Designing a minibinder against a plant proteasome activator subunit 4-like protein

How can a small helical protein cover a mostly helical surface that mixes aromatic and aliphatic side chains with arginines and glutamines? Burying the greasy groups can favor binding, but polar groups shut away from water need new partners. The target here is proteasome activator subunit 4-like from Mesangiospermae, possibly a single domain of it.

Target sequence: MHLYNAWLPPPVAEETKKEKDSFRTVLNSVKNSYKPDDPDSVYSTLKWISVLELFIKAKSELYLEDVAELVQFGIELFNISQNKLYAQVRWGNLLVRVLNKYRKKLAFKVQWRPLYDTLIHTHFTRNTGPEGWRLRQRHFQTITSLVRSCRRFFPAGSALEIWNEFW

Starting binder, 78 residues: SDDDDDGGESEEERRDNKLMDMAFMLIYLIAVNAKDLSSKKKKKLRKLNKQYRASKSAKIKKKIFFKVIAVIRSNSDD

The two are predicted to dock like this:
């Protein structure tokens, strides 16, 4: 039997496709770990963060639709974790890493305003001692990365919003 | 006892000053990159940022902060 199309795509293309498909599988597992009717289930999503980081650090690019879905889901989990510092910081750090790699490509695929509003509100209204200070410090890092990555979405009035929340 | 108040007050002031620095940096980054702010205002903001970073006094930093806000708020009439 003679194989037709012996000139199939090179092994590198197949390895890239396997990596992209594996990312989709992990993303589905992350979303299945979270139960919308149980906010504490956000803690069950944290076991996947190290795996997600490995995919984001990899040289190959993932499907942009999958990355956008991860970011949108991560923003949702970040927003509901305002009283769960460890979970919020872990998801915030992952979002920063994704933004550092994909910011230009994701600019119109993700709703950035809900993340910005949560960071501003949480940052400047939770003034509760040393734990509050650490949260504010980490949130500044996240907001700074967001602004540097997506500055065309931030008019000068956004700076005044921060001022009003700070004072 | 007597040893519990000194560290808390000094450390809280230090945290408040760090928060002011972080808020200033974020406000400056947004404003200096905003498309709806004039080049003249952005030049003023860069000068004020330089002064802020050179300052070692929280009182002076706060005055510079208020000047930055005034630049952002000012209408095109200035």
């Amino acid at each position: 039997m003679h194989l037709y199309n012996a000139w199939l795509p090179p092994p590198v293309a197949e390895e890239t496709k396997k990596e992209k498909d594996s990312f989709r599988t992990v993303l589905n597992s992350v979303k299945n770990s979270y139960k919308p009717d149980d906010p504490d289930s956000v803690y069950s999503t944290l076991k996947w963060i190290s795996v997600l980081e490995l995919f984001i650090k990899a040289k190959s690019e993932l499907y942009l639709e999958d990355v956008a879905e991860l970011v949108q889901f991560g923003i949702e989990l970040f927003n509901i974790s305002q009283n769960k510092l460890y979970a919020q910081v872990r998801w915030g750090n992952l979002l920063v890493r994704v933004l550092n790699k994909y910011r230009k490509k994701l600019a119109f695929k993700v709703q950035w305003r809900p993340l910005y509003d949560t960071l501003i509100h949480t940052h400047f209204t939770r003034n509760t001692g040393p734990e509050g200070w650490r949260l504010r410090q980490r949130h500044f890092q996240t907001i700074t990365s967001l602004v540097r990555s997506c500055r065309r979405f931030f008019p000068a009035g956004s700076a005044l919003e921060i001022w009003n929340e700070f004072w | 006892s007597d040893d519990d108040d000194d560290g808390g007050e000094s450390e809280e002031e230090r945290r408040d000053n760090k928060l002011m620095d972080m808020a200033f940096m974020l406000i400056y980054l947004i404003a200096v990159n905003a498309k709806d702010l004039s080049s003249k205002k952005k030049k003023k903001l860069r000068k004020l940022n330089k002064q802020y970073r050179a300052s070692k006094s929280a009182k002076i930093k706060k005055k510079i902060f208020f000047k930055v806000i005034a630049v952002i708020r000012s209408n095109s009439d200035d």

All structures and binding effects below are model predictions, not experimental findings. The binder meets the target through helix 2, the following loop and helix 4. Each candidate makes changes to the current lead, initially the starting binder, and is compared with it.

1. Problem: Binder A34, in the loop, rests on target P155 and A156, while R73 in helix 4 lies against target L160. What do A34G and R73L do? Solution: The modelled interface deteriorates sharply, and no reliable pose emerges. Glycine removes a methyl group and may loosen the loop, but the loss of arginine could also be responsible.

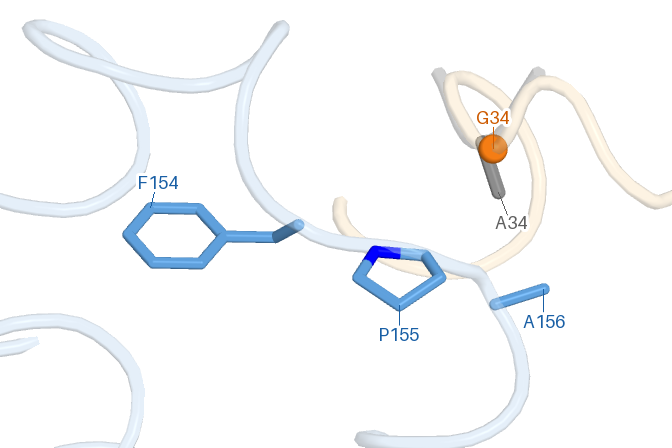
A34G near target F154, P155 and A156, with the old side chain gray, the new one orange and target residues blue. Throughout, dashed lines are the polar contacts of just the one model drawn; only those that persist from model to model count as bonds in the text.

2. Problem: Binder M20 in helix 2 grazes target F166, and loop residue L37 grazes target A156. What follows from M20P with L37A? Solution: A large deterioration leaves the modelled interface without a trustworthy pose. Proline lacks the backbone NH that helices use for hydrogen bonding, making it a plausible, though unisolated, cause.

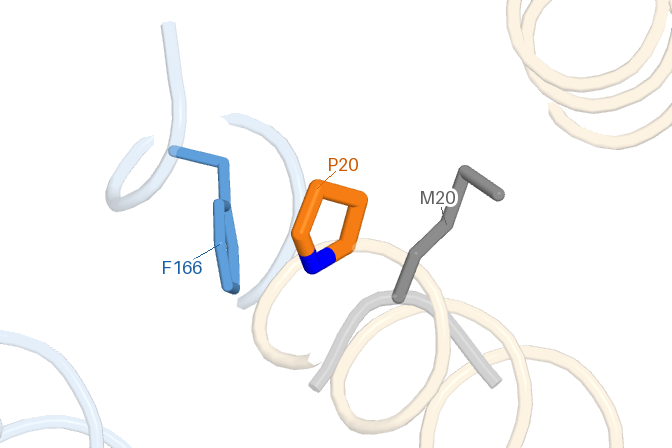
M20P beside target F166.

3. Problem: L37A, at the fringe of target A156, is now paired with F65Y in helix 4, where phenylalanine sits on target W163. How does this candidate fare? Solution: The modelled interface deteriorates badly, with no dependable placement. The added hydroxyl may suit this aromatic patch poorly, although L37A, shared with candidate 2, could explain both results.

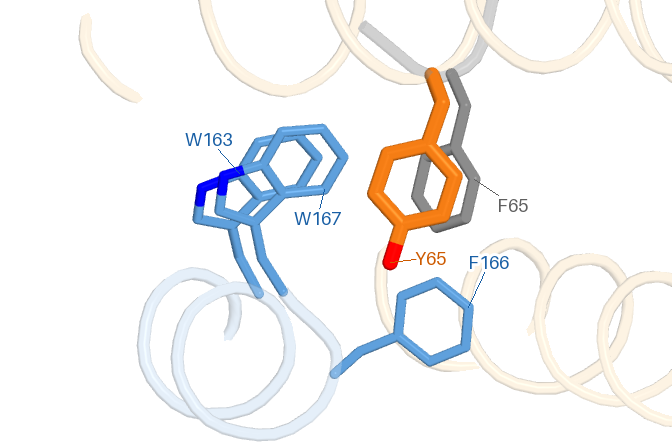
F65Y with target W163, F166 and W167.

4. Problem: Binder E9, in a loop, has no lasting target contact, and M25 in helix 2 only brushes target T144. What is the effect of E9A and M25N? Solution: The modelled interface improves, and this candidate becomes the current lead. Neither new residue steadily touches the target. However, binder R15 gains a backbone hydrogen bond to target W133, and binder L19 and M22 reach target F140 and Q141, respectively. Helix 2 may settle differently, but the contacts do not reveal which change matters.

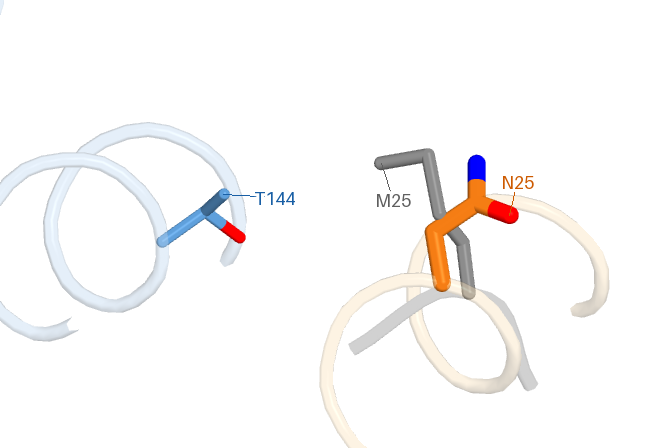
M25N beside target T144.

5. Problem: Binder N33, at the end of helix 2, meets target R151, and I69 in helix 4 meets target L160 and W163. What happens with N33F and I69Y? Solution: The modelled interface holds about level, so the current lead stays. Both rings keep their predecessors' partners. Binder M20 gains target W167, while binder L29 loses target V147. These positions appear to have room for aromatics, without a net benefit from the pair.

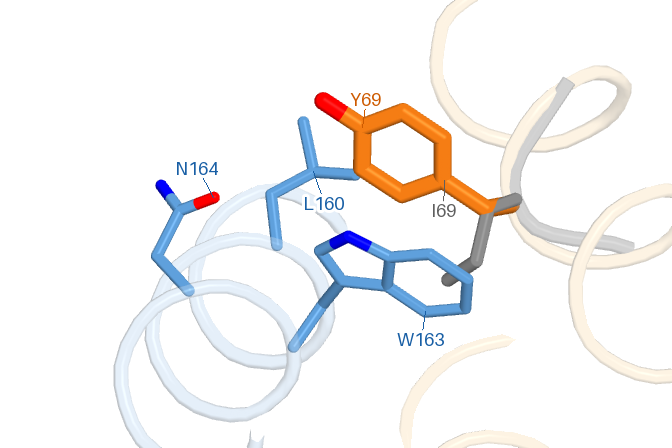
I69Y with target L160, W163 and N164.

6. Problem: Binder L19 in helix 2 touches target W133, R136 and F140. Loop residue D36 lies on target P155 and hydrogen-bonds to the backbone of target A156. What comes of L19I and D36Y? Solution: The modelled interface deteriorates greatly. I19 trades target W133 for Q137 and F166, Y36 makes no stable contact, and binder A34 slips off target P155. Losing the aspartate's hydrogen bond may unfasten the loop, though L19I could contribute.

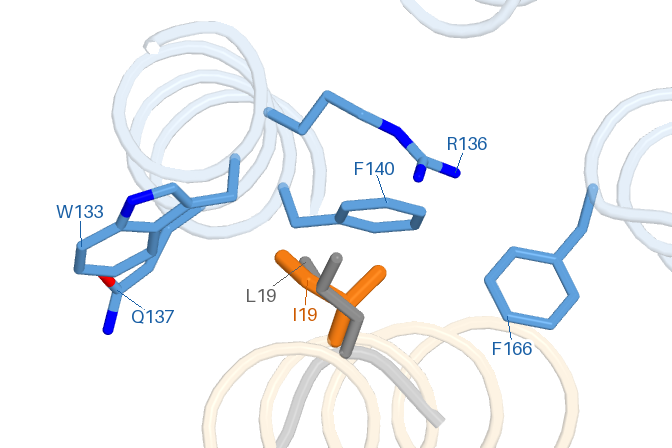
L19I among target W133, R136, Q137, F140 and F166.

7. Problem: In helix 2, binder K18 leans on target W133, and I30 on target V147, S158 and A159. In helix 4, I72 touches target L160. How do K18N, I30E and I72D perform? Solution: The deterioration is severe, and the modelled interface has no credible pose. Placing carboxylates against largely nonpolar partners probably costs hydration without compensation, though no single change is isolated.

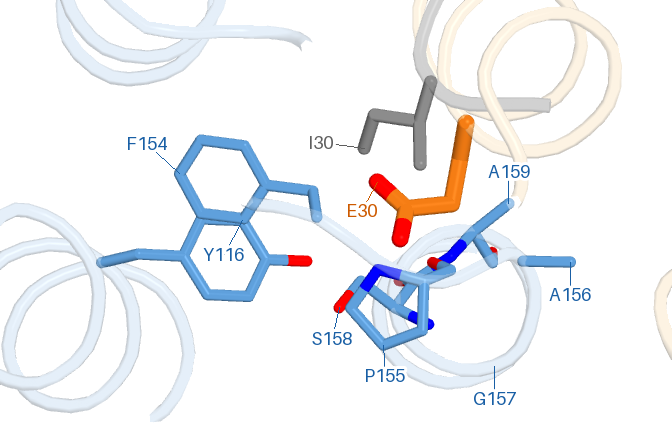
I30E laid onto the current lead's pose, near target F154, S158 and A159.

8. Problem: Binder D36 contacts target P155 and the A156 backbone, while F66 in helix 4 rests on target W163. What do D36F and F66A bring? Solution: The modelled interface deteriorates steeply, and placement becomes uncertain. Phenylalanine, like tyrosine earlier, cannot reproduce the aspartate's hydrogen bond, while alanine removes a ring from the tryptophan's side. Either loss could matter.

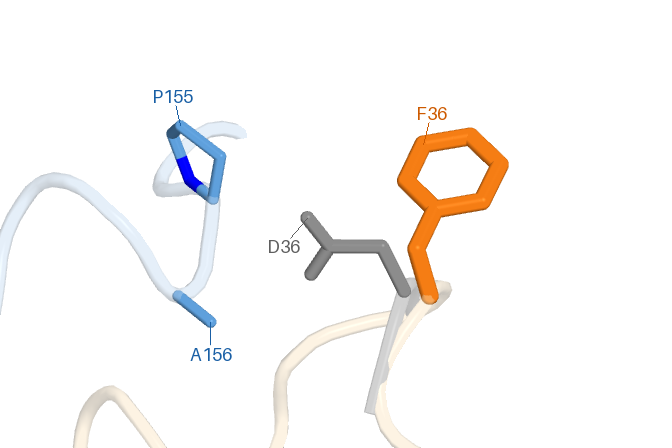
D36F beside target P155 and A156.

9. Problem: Binder L26, midway along helix 2, nestles among target F140, I143, T144, V147 and I162. What if L26R accompanies L19I, whose leucine touches target W133, R136 and F140? Solution: No convincing pose remains, and the modelled interface deteriorates heavily. A long, charged arginine probably fits this hydrophobic hollow poorly, but L19I also appeared in candidate 6 and cannot be cleared.

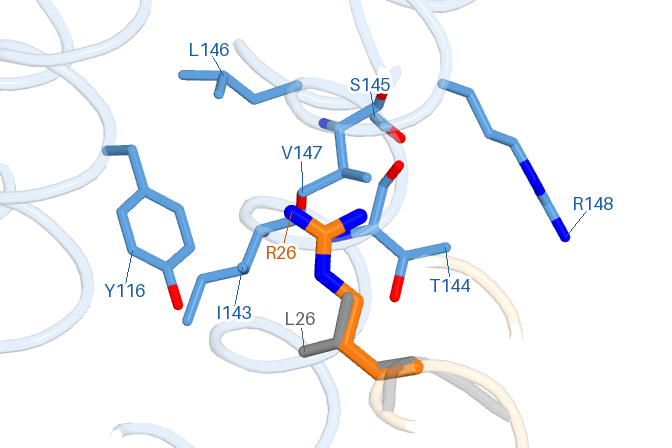
L26R laid onto the current lead's pose, near target I143, T144 and V147.

10. Problem: In helix 4, binder F65 covers target W163 and W167, and I72 meets target L160. Where do F65E and I72R lead? Solution: The modelled interface deteriorates drastically, with no reliable arrangement of the chains. Both changes put charge where nonpolar groups met. Position 72 has now fared poorly with either charge, though always alongside other changes.

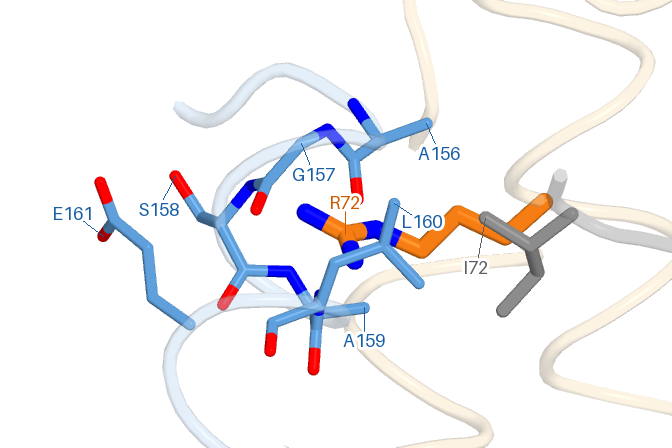
I72R laid onto the current lead's pose, near target A156 and L160.

11. Problem: Binder A23 in helix 2 touches target F140 and F166, L26 occupies the hollow around target I143, V147 and I162, and S74 in helix 4 has no steady partner. What results from A23M, L26V and S74A? Solution: The modelled interface improves, making this the current lead. M23 extends to target W167. V26 keeps I143, V147 and I162 but releases F140 and T144, and A74 stays clear of the target. Binder M20, I30 and I72 gain target W167, F154 and A156, respectively. Growing one side chain while trimming another may seat the helix better, but the credit belongs to the set.

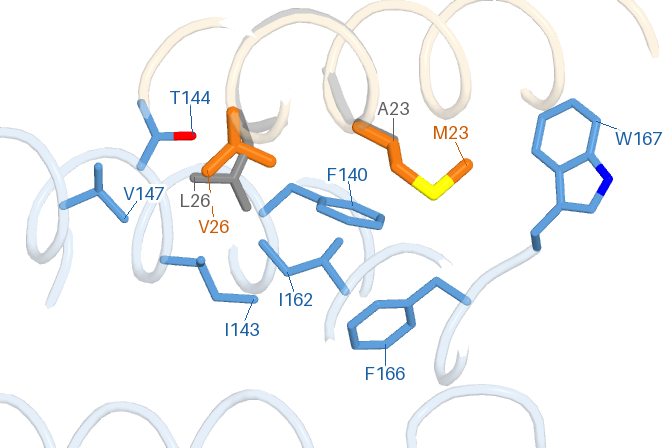
L26V and A23M with target F140, I143, V147, I162, F166 and W167.

12. Problem: Binder M23 spans target F140, F166 and W167, and V26 touches target I143, V147 and I162. What happens when M23F and V26A come with S39Q in helix 3? Solution: The modelled interface deteriorates dramatically and cannot be placed with confidence. A rigid ring may fit less easily than flexible methionine, and alanine may underfill the hollow. The contribution of S39Q is unknown.

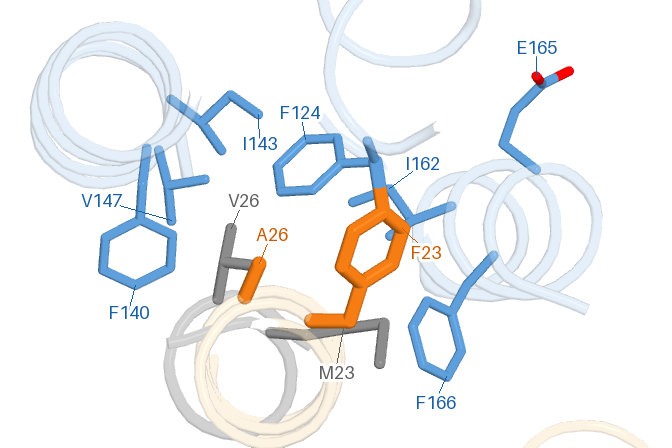
M23F and V26A with target F140, I143, V147, I162 and F166.

13. Problem: Binder I30 meets target V147, F154, S158 and A159. In the loop, A34 rests on target P155 and A156, and L37 skims A156. How do I30L, A34I and L37W fare? Solution: The modelled interface deteriorates by a wide margin. L30 adds target I162, and binder N33 hydrogen-bonds to target R151. Yet I34 loses P155, W37 finds no stable partner, binder V26 loses target V147 and I162, and binder M20 loses target W167. The reshaped side chains may displace helix 2.

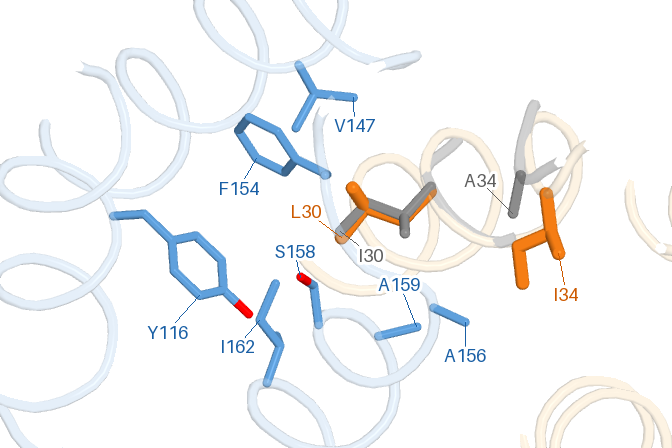
I30L and A34I with target V147, F154, A156, A159 and I162.

14. Problem: Along helix 2, binder K18 touches target W133, M22 touches target Q137, F140 and Q141, and M23 touches target F140, F166 and W167. What do K18M, M22H and M23S do? Solution: The modelled interface deteriorates, though less than in candidate 13. M18 retains W133, but H22 and S23 keep only F140, and binder V26 loses target V147. The shorter, more polar replacements probably cover less of the surface.

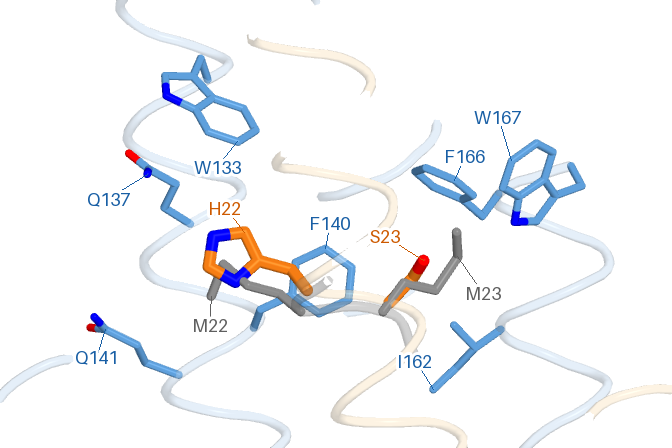
M23S and M22H with target Q137, F140, Q141, F166 and W167.

15. Problem: In helix 4, binder K62 and N75 make glancing contact with target W167 and A156, respectively. What follows from K62R and N75K? Solution: The modelled interface deteriorates strongly. R62 settles against W167, K75 has no lasting partner, and binder V26 loses target V147. These modest shifts do not explain so large a decline.

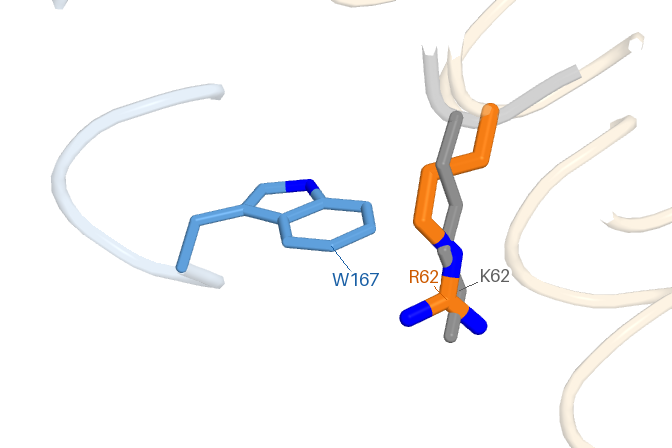
K62R beside target W167.

The best design is candidate 11, carrying E9A, M25N, A23M, L26V and S74A. Its modelled interface is greatly improved over the start and is predicted with confidence.

Final sequence: SDDDDDGGASEEERRDNKLMDMMFNVIYLIAVNAKDLSSKKKKKLRKLNKQYRASKSAKIKKKIFFKVIAVIRANSDD

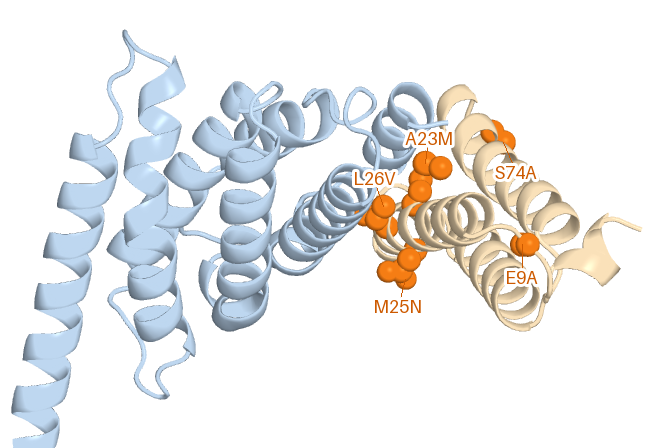
The final complex, with the target pale blue, the binder pale orange and side chains differing from the start as orange spheres.

For this target, the predictions favor a well-fitted nonpolar face on binder helix 2: leucine at 19 near target W133 and F140, methionines at 22 and 23 around target F140, and medium aliphatic residues at 26, 27 and 30 against target I143, V147, A159 and I162. In the loop, they favor small A34 and hydrogen-bonding D36 beside target P155 and A156. In helix 4, they favor F65 and F66 on target W163, with hydrophobic residues at 69 and 72 on target L160. Since changes came in groups, these preferences remain inferences. They argue against charge at 26, 30, 65 or 72, proline within helix 2, bulky loop replacements, and shrinking the side chains that cover the target's aromatic rings.